Our target is a DUF3828 domain-containing protein from Hymenobacter: MNADIRWIIFCLGWVLLPCYGSGQARSTPADRAAGAMLKAFYTAYITVGAQAPTRANLAQALALQKEYCTASLFRKIQAQYASRHLETDPFLYAQDVDIAWVNTLSVQKDAKVLNGYRVSYGSAPTEKTTIHVTVLQQGKAVKIASIK

We start from this 65-residue minibinder: MLSKFLEFYAQAYYAAERSETLEDALDYFREAFPEYNDPDFDELDEENLEEFEEFIREEFEEKNA

Predicted structure:
């Protein structure tokens, strides 16, 4: 399939609505890039984590961690795994993963934290998990720099 | 995801990071991975061990690139 044709499809998704209001989006380009990256990471990570814990699926989860995290964060996460004291997944704050979380996944800017965002998901309104992350621009990519 | 497999990957990662030569990294990993007394040893069979050693090789080469 030719990915080159997809970029030609248009910025016209919102422009077709007379190019009038789209420029009134309140988020910055940096916030949109961070949000897209975090949604992409958590969607993929939850999806892989909801599958059987085969060697291939676990290696894919590791590859996602390495791809989306700064080297410093990735090293810190590996130290937690190597300690053998983890009780929950450090990205999800959970022991088990529910594929349904993808349907409720949301990312919001944390206005009180520089480059900070809140990633939320859950099976029910009263059982939402919120993960606080910061991001860092590294070259052309934005990566997860810290998780709280 | 909690898994002994991911814990072993983390130990392989540090074997590569801490060592000056590939041979030392492989030796460190095998010593840090107590196959004789680990009750979970059955989860690290020969095929998995080869995968961890290839991972160590890749990380060591990336460190020294």
């Amino acid at each position: 399939m030719n990915a080159d044709i997809r970029w030609i499809i248009f910025c016209l998704g919102w422009v077709l609505l007379p190019c009038y209001g789209s420029g009134q989006a309140r988020s910055t380009p940096a916030d949109r890039a961070a949000g897209a990256m975090l949604k992409a990471f958590y969607t993929a990570y939850i999806t892989v984590g909801a599958q059987a814990p085969t060697r291939a699926n676990l290696a894919q989860a590791l590859a996602l961690q390495k791809e989306y995290c700064t080297a410093s964060l990735f090293r810190k996460i590996q130290a937690q795994y190597a300690s053998r004291h983890l009780e929950t997944d450090p990205f999800l704050y959970a022991q088990d993963v529910d594929i349904a979380w993808v349907n409720t996944l949301s990312v919001q800017k944390d206005a009180k934290v520089l480059n900070g965002y809140r990633v939320s998901y859950g099976s029910a309104p009263t059982e939402k998990t919120t993960i606080h992350v910061t991001v860092l621009q590294q070259g052309k990519a934005v990566k997860i720099a810290s998780i709280k | 995801m909690l898994s002994k497999f991911l814990e072993f990957y983390a130990q392989a990662y540090y074997a590569a990071e801490r060592s000056e030569t590939l041979e030392d990294a492989l030796d460190y990993f095998r010593e840090a991975f107590p196959e004789y007394n680990d009750p979970d040893f059955d989860e690290l069979d020969e095929e998995n061990l080869e995968e961890f050693e290839e991972f160590i090789r890749e990380e060591f080469e990336e460190k020294n690139a």

The site is mostly helical. The target offers nonpolar side chains such as L58, L62 and Y81, a loop running through L86, E87 and T88, and positive charges at R55, K66, R75 and R84. All the structures we discuss, and every rise or fall in binding, come from computation, with no measurement to confirm them.

## Design 1: Y9F

We begin with Y9F, removing the hydroxyl from a first-helix tyrosine that rests on target L62. Predicted binding is weaker. The phenylalanine still meets L62, so the contacts don't explain the loss.

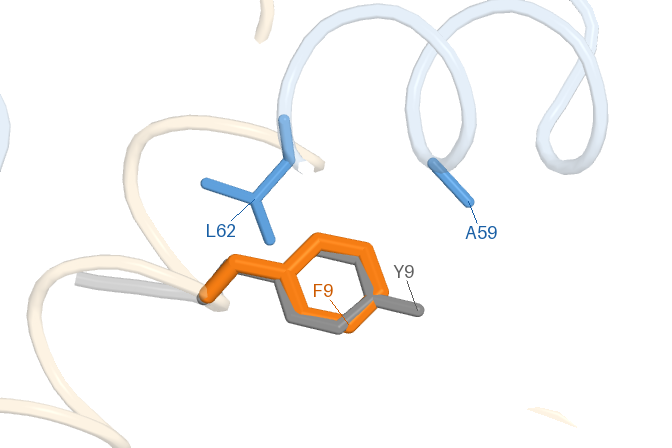
Y9F beside target A59 and L62, with the old side chain gray, the new one orange and target residues blue. Dashes in these pictures mark polar contacts in a single prediction; some don't hold up in repeat predictions, and the text doesn't count them.

## Design 2: E7F

In the same helix, E7F replaces a glutamate that lies against target Y81 and forms a salt bridge with R84. This is expected to be a far weaker binder. No reliable pose emerges, plausibly because an aromatic ring cannot replace the charge pair.

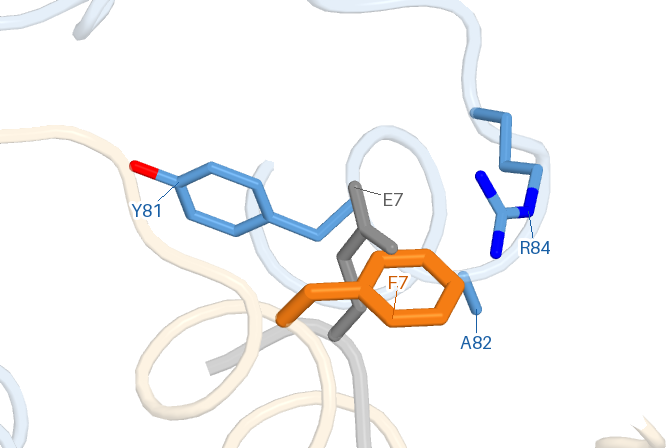
E7F with target Y81, A82 and R84.

## Design 3: F33Y

F33Y adds a hydroxyl to a second-helix residue that only grazes target R84. The change is predicted to be neutral. Tyrosine also just brushes R84, and new contacts elsewhere, binder L6 with target L62 and binder Y9 with target Q78, bring no evident benefit. We keep the starting design.

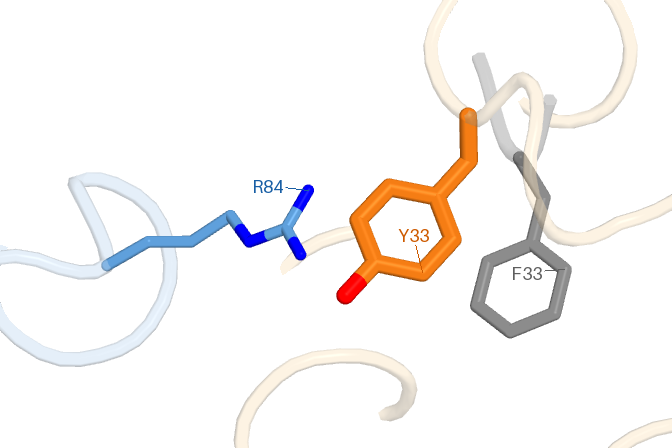
F33Y near target R84.

## Design 4: E51P

Now the fourth helix: E51P replaces a glutamate that leans on target R55 and pairs with its charge. The result is far inferior by the score. The binder cannot be placed with confidence; proline removes the charge and probably disturbs the helix too.

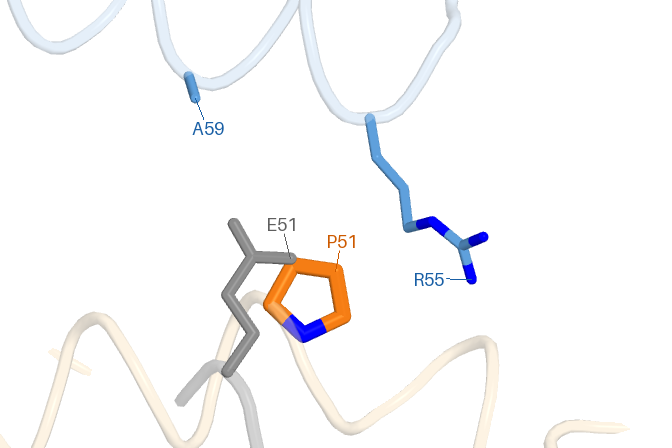
E51P with target R55 and A59.

## Design 5: L2I

L2I alters the binder's N-terminal loop, where leucine nestles against target L86, E87 and T88. The change is predicted to be deleterious. Isoleucine trades E87 for Y81, while binder M1 loses its packing against target Y45, G49 and A61. Branching nearer the backbone may unseat that neighbor.

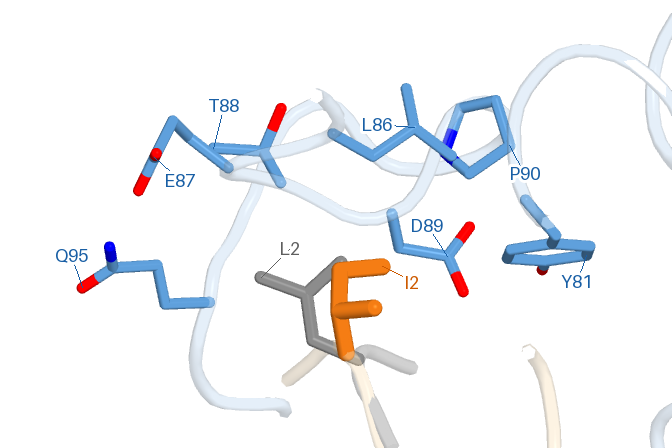
L2I among target Y81, L86, E87 and T88.

## Design 6: L2H

L2H offers that same target loop a histidine in place of leucine. We get weaker predicted binding, with no dependable pose. A flat, polar ring presumably fits this spot less well.

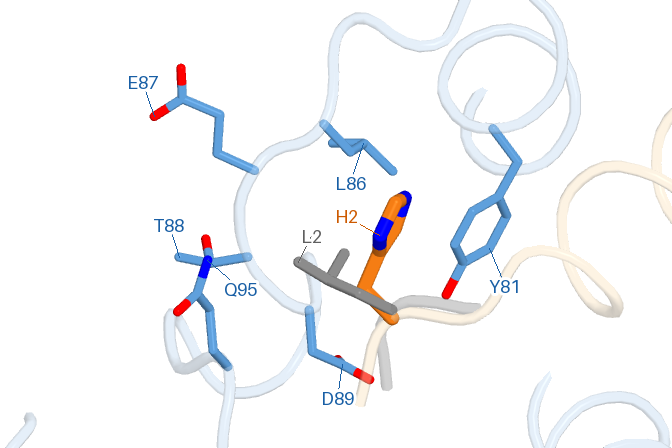
L2H with target L86, E87, T88 and D89.

## Design 7: L6I

With L6I we change a first-helix leucine that touches target L58 and Y81. Predicted binding is much weaker. There is no trustworthy pose to inspect, but since both side chains are equally large and nonpolar, shape or isoleucine's lower helix preference may be responsible.

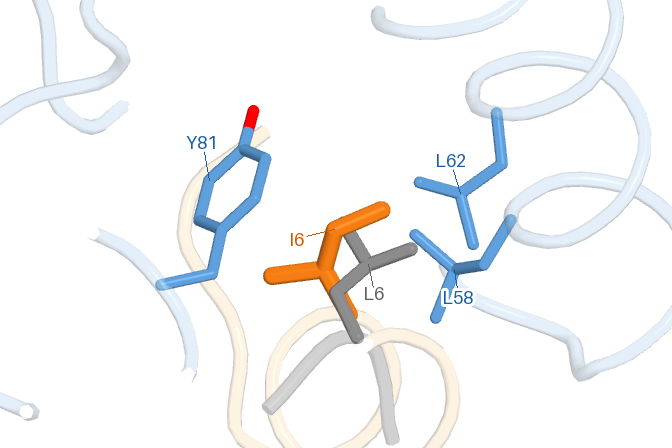
L6I beside target L58, L62 and Y81.

## Design 8: E17M

Further along that helix, E17M replaces the salt-bridge partner of target R75. By the score, it's about a tie. Methionine hardly reaches R75, suggesting that this bridge adds little. The change is not kept.

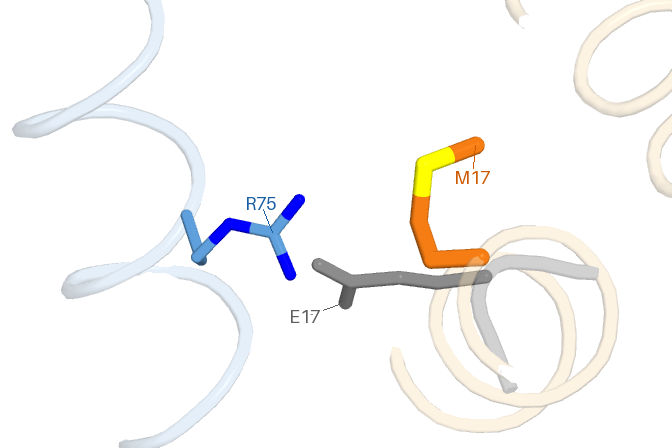
E17M near target R75.

## Design 9: F33K, E47I, E59Y

Here F33K and E47I alter residues that skim target R84 and R55, respectively, while E59Y replaces a fourth-helix glutamate paired with target K66. Together they are predicted to be neutral. K33 and Y59 make no lasting contact, I47 still skims R55, and binder L6 and Y9 gain target L62 and Q78. The lost bridge may be dispensable or compensated. Our starting sequence remains the best design so far.

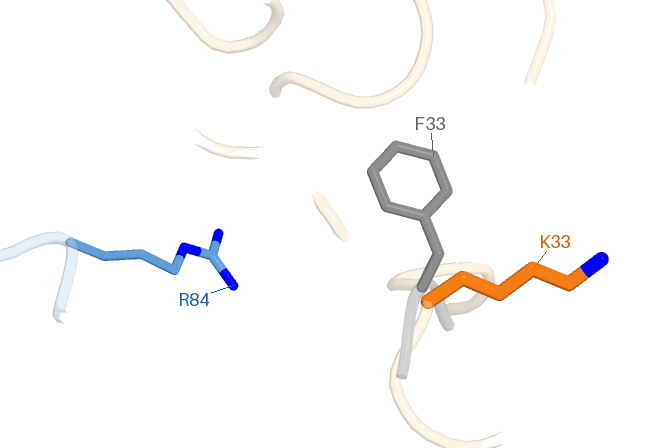
F33K near target R84.

## Design 10: L2A

L2A shrinks the leucine lying against target L86, E87 and T88. This is expected to be a much weaker binder, and its pose is uncertain. Alanine fares worse than isoleucine or histidine, so position 2 seems to need bulk as well as a particular shape.

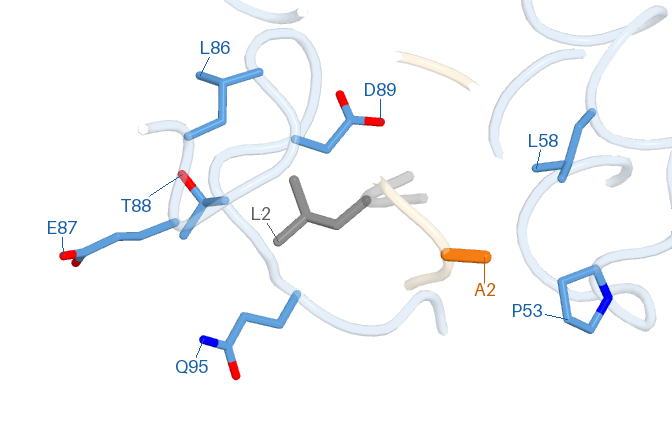
L2A laid onto the earlier design's pose, with target L86, E87 and T88.

## Design 11: A10G, Y13F, Y36E

In the first helix, A10G removes a methyl touching target Q78, Y81 and A82, and Y13F trims a tyrosine against F74, R75 and Q78. Y36E changes a second-helix residue without persistent target contact. Predicted binding is stronger, and we carry all three forward.

F13 keeps the tyrosine's partners, G10 barely reaches the alanine's, and E36 stays off the interface. Binder F8 now packs against target R84 and binder D40 forms a salt bridge with it, although binder Y14 loses target A79. Better engagement of R84 may explain the gain, but we can't credit any single change.

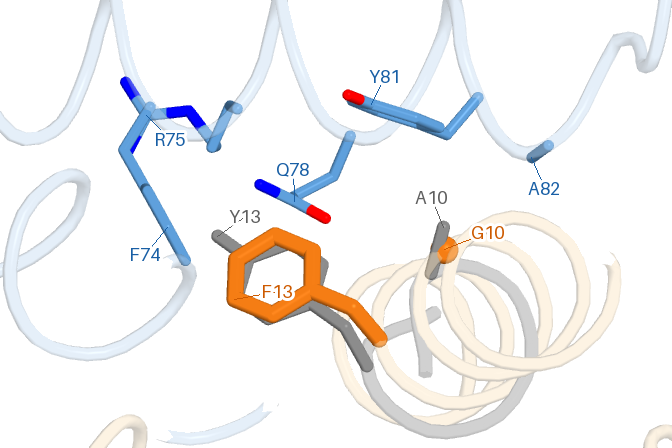
Y13F and A10G with target F74, R75, Q78, Y81 and A82.

## Design 12: K4R, E7K, Q11L

K4R changes a positive residue near target R84, E7K reverses a charge paired with R84, and Q11L replaces a glutamine hydrogen-bonded to the backbone of target A82. The combination is far inferior by the score to the best design so far. No convincing pose remains. Repulsion from R84 and the lost hydrogen bond could both contribute.

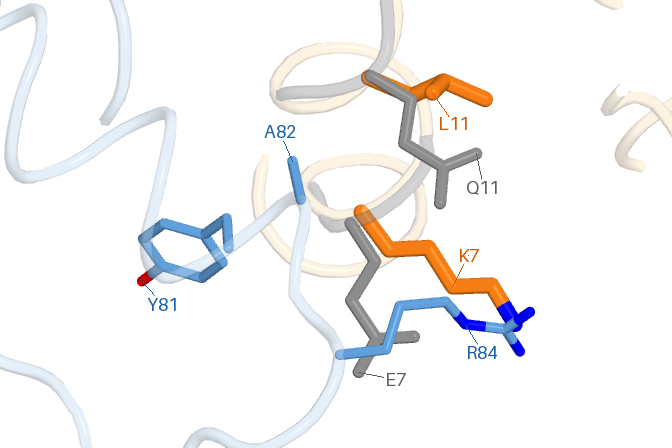
E7K and Q11L laid onto the earlier design's pose, with target Y81, A82 and R84.

## Design 13: Y14M

Y14M replaces a first-helix tyrosine that by now has no stable hold on the target. The change is predicted to be beneficial, and we keep it. Methionine settles against target Q78 and A79, perhaps because a flexible chain fits where the ring could not. Binder N48 also gains packing against target R55.

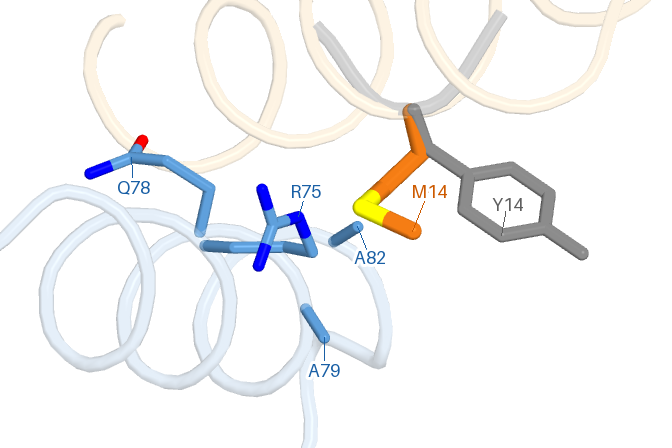
Y14M with target R75, Q78, A79 and A82.

## Design 14: D40T, E59A

D40T, in the third helix, and E59A remove acids paired with target R84 and K66, respectively. This is expected to be a weaker binder. Neither replacement holds a contact, and binder F55 loses target L62. Since losing E59 is tolerated in design 9, D40 may matter more, though neither design isolates it.

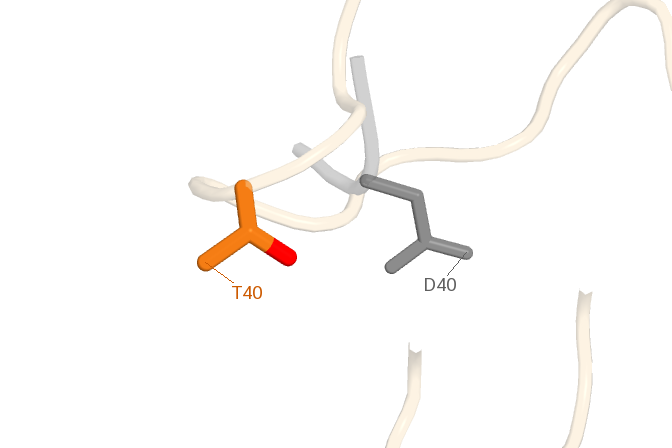
D40T, with the old binder laid onto the new pose and no target residue close enough to draw.

## Design 15: L6F, Y9N

L6F enlarges the residue against target L58 and Y81, while Y9N shrinks the one against L62. The pair is predicted to be deleterious. F6 adds target A61 and L62, and N9 keeps L62 and hydrogen-bonds to Q78. But binder M1 loses its backbone hydrogen bond to target Y81, and binder F55 leaves L62. The new contacts may come at the expense of better ones.

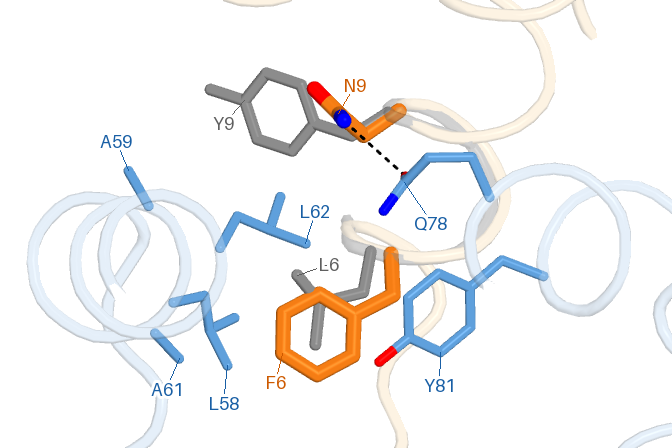
L6F and Y9N with target L58, A61, L62, Q78 and Y81.

## Design 16: S3N, N48D

S3N changes a loop residue touching target L58, and N48D a fourth-helix residue that rests on and hydrogen-bonds to target R55. The result is superior by the score, so both stay. N3 still touches L58, D48 forms a salt bridge with R55, and binder D38 gains one with target R84. Improved charge pairing is a likely reason, although the two changes aren't tested separately.

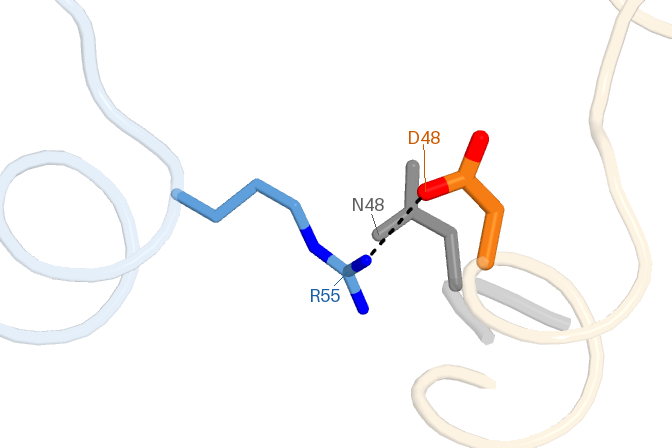
N48D beside target R55.

## Design 17: M1Q, M14Y, E51F

M1Q replaces a methionine that fits against target Y45, G49 and A61, with backbone hydrogen bonds to Y81 and D89. M14Y restores tyrosine where methionine meets target Q78 and A79, and E51F removes a salt-bridge partner of target R55. Predicted binding is far weaker.

The pose shifts: Q1 only brushes target P53, Q95 and D96, Y14 grazes A82, and F51 lies against R55 and L58. Binder L2 leaves its target loop for L58. Losing the N-terminal anchor probably hurts, but any of the changes could contribute.

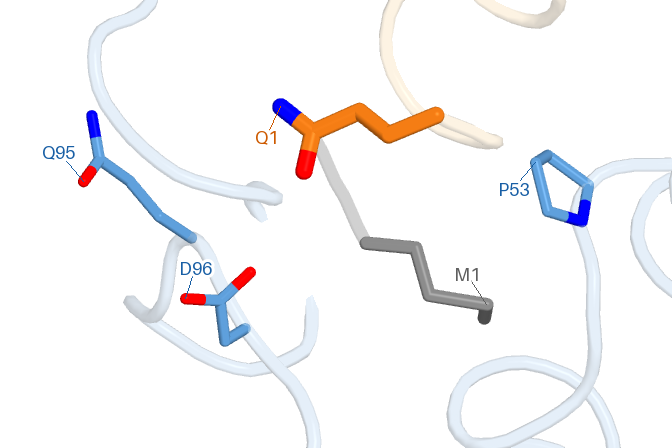
M1Q with target P53, Q95 and D96, the old binder laid onto the new pose.

## What this target wants

The overall best is design 16, carrying S3N, A10G, Y13F, Y14M, Y36E and N48D: MLNKFLEFYGQAFMAAERSETLEDALDYFREAFPEENDPDFDELDEEDLEEFEEFIREEFEEKNA

Its interface is modelled with confidence, and it is expected to be a far stronger binder than the start.

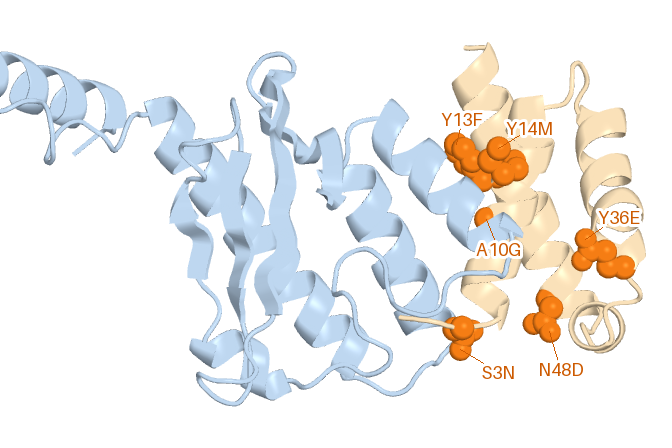
The final complex, with the target pale blue, the binder pale orange and side chains that differ from the start as orange spheres.

So what do the predictions favor? First, a closely fitted N-terminus: M1 against target Y45, G49 and A61, leucine at position 2 against the L86–T88 loop, and leucine at position 6 against L58 and Y81. Along the first helix, they favor tyrosine at 9 on target L62, an aromatic ring at 13 by F74, and methionine at 14 on Q78 and A79.

They also favor acids facing two target arginines: binder E7, D38 and D40 around R84, and binder D48 and E51 at R55. The bridge to target R75 appears less important. They argue against swapping either leucine even for isoleucine, putting proline at 51, or trading the acids at R84 and R55 for uncharged or positive side chains.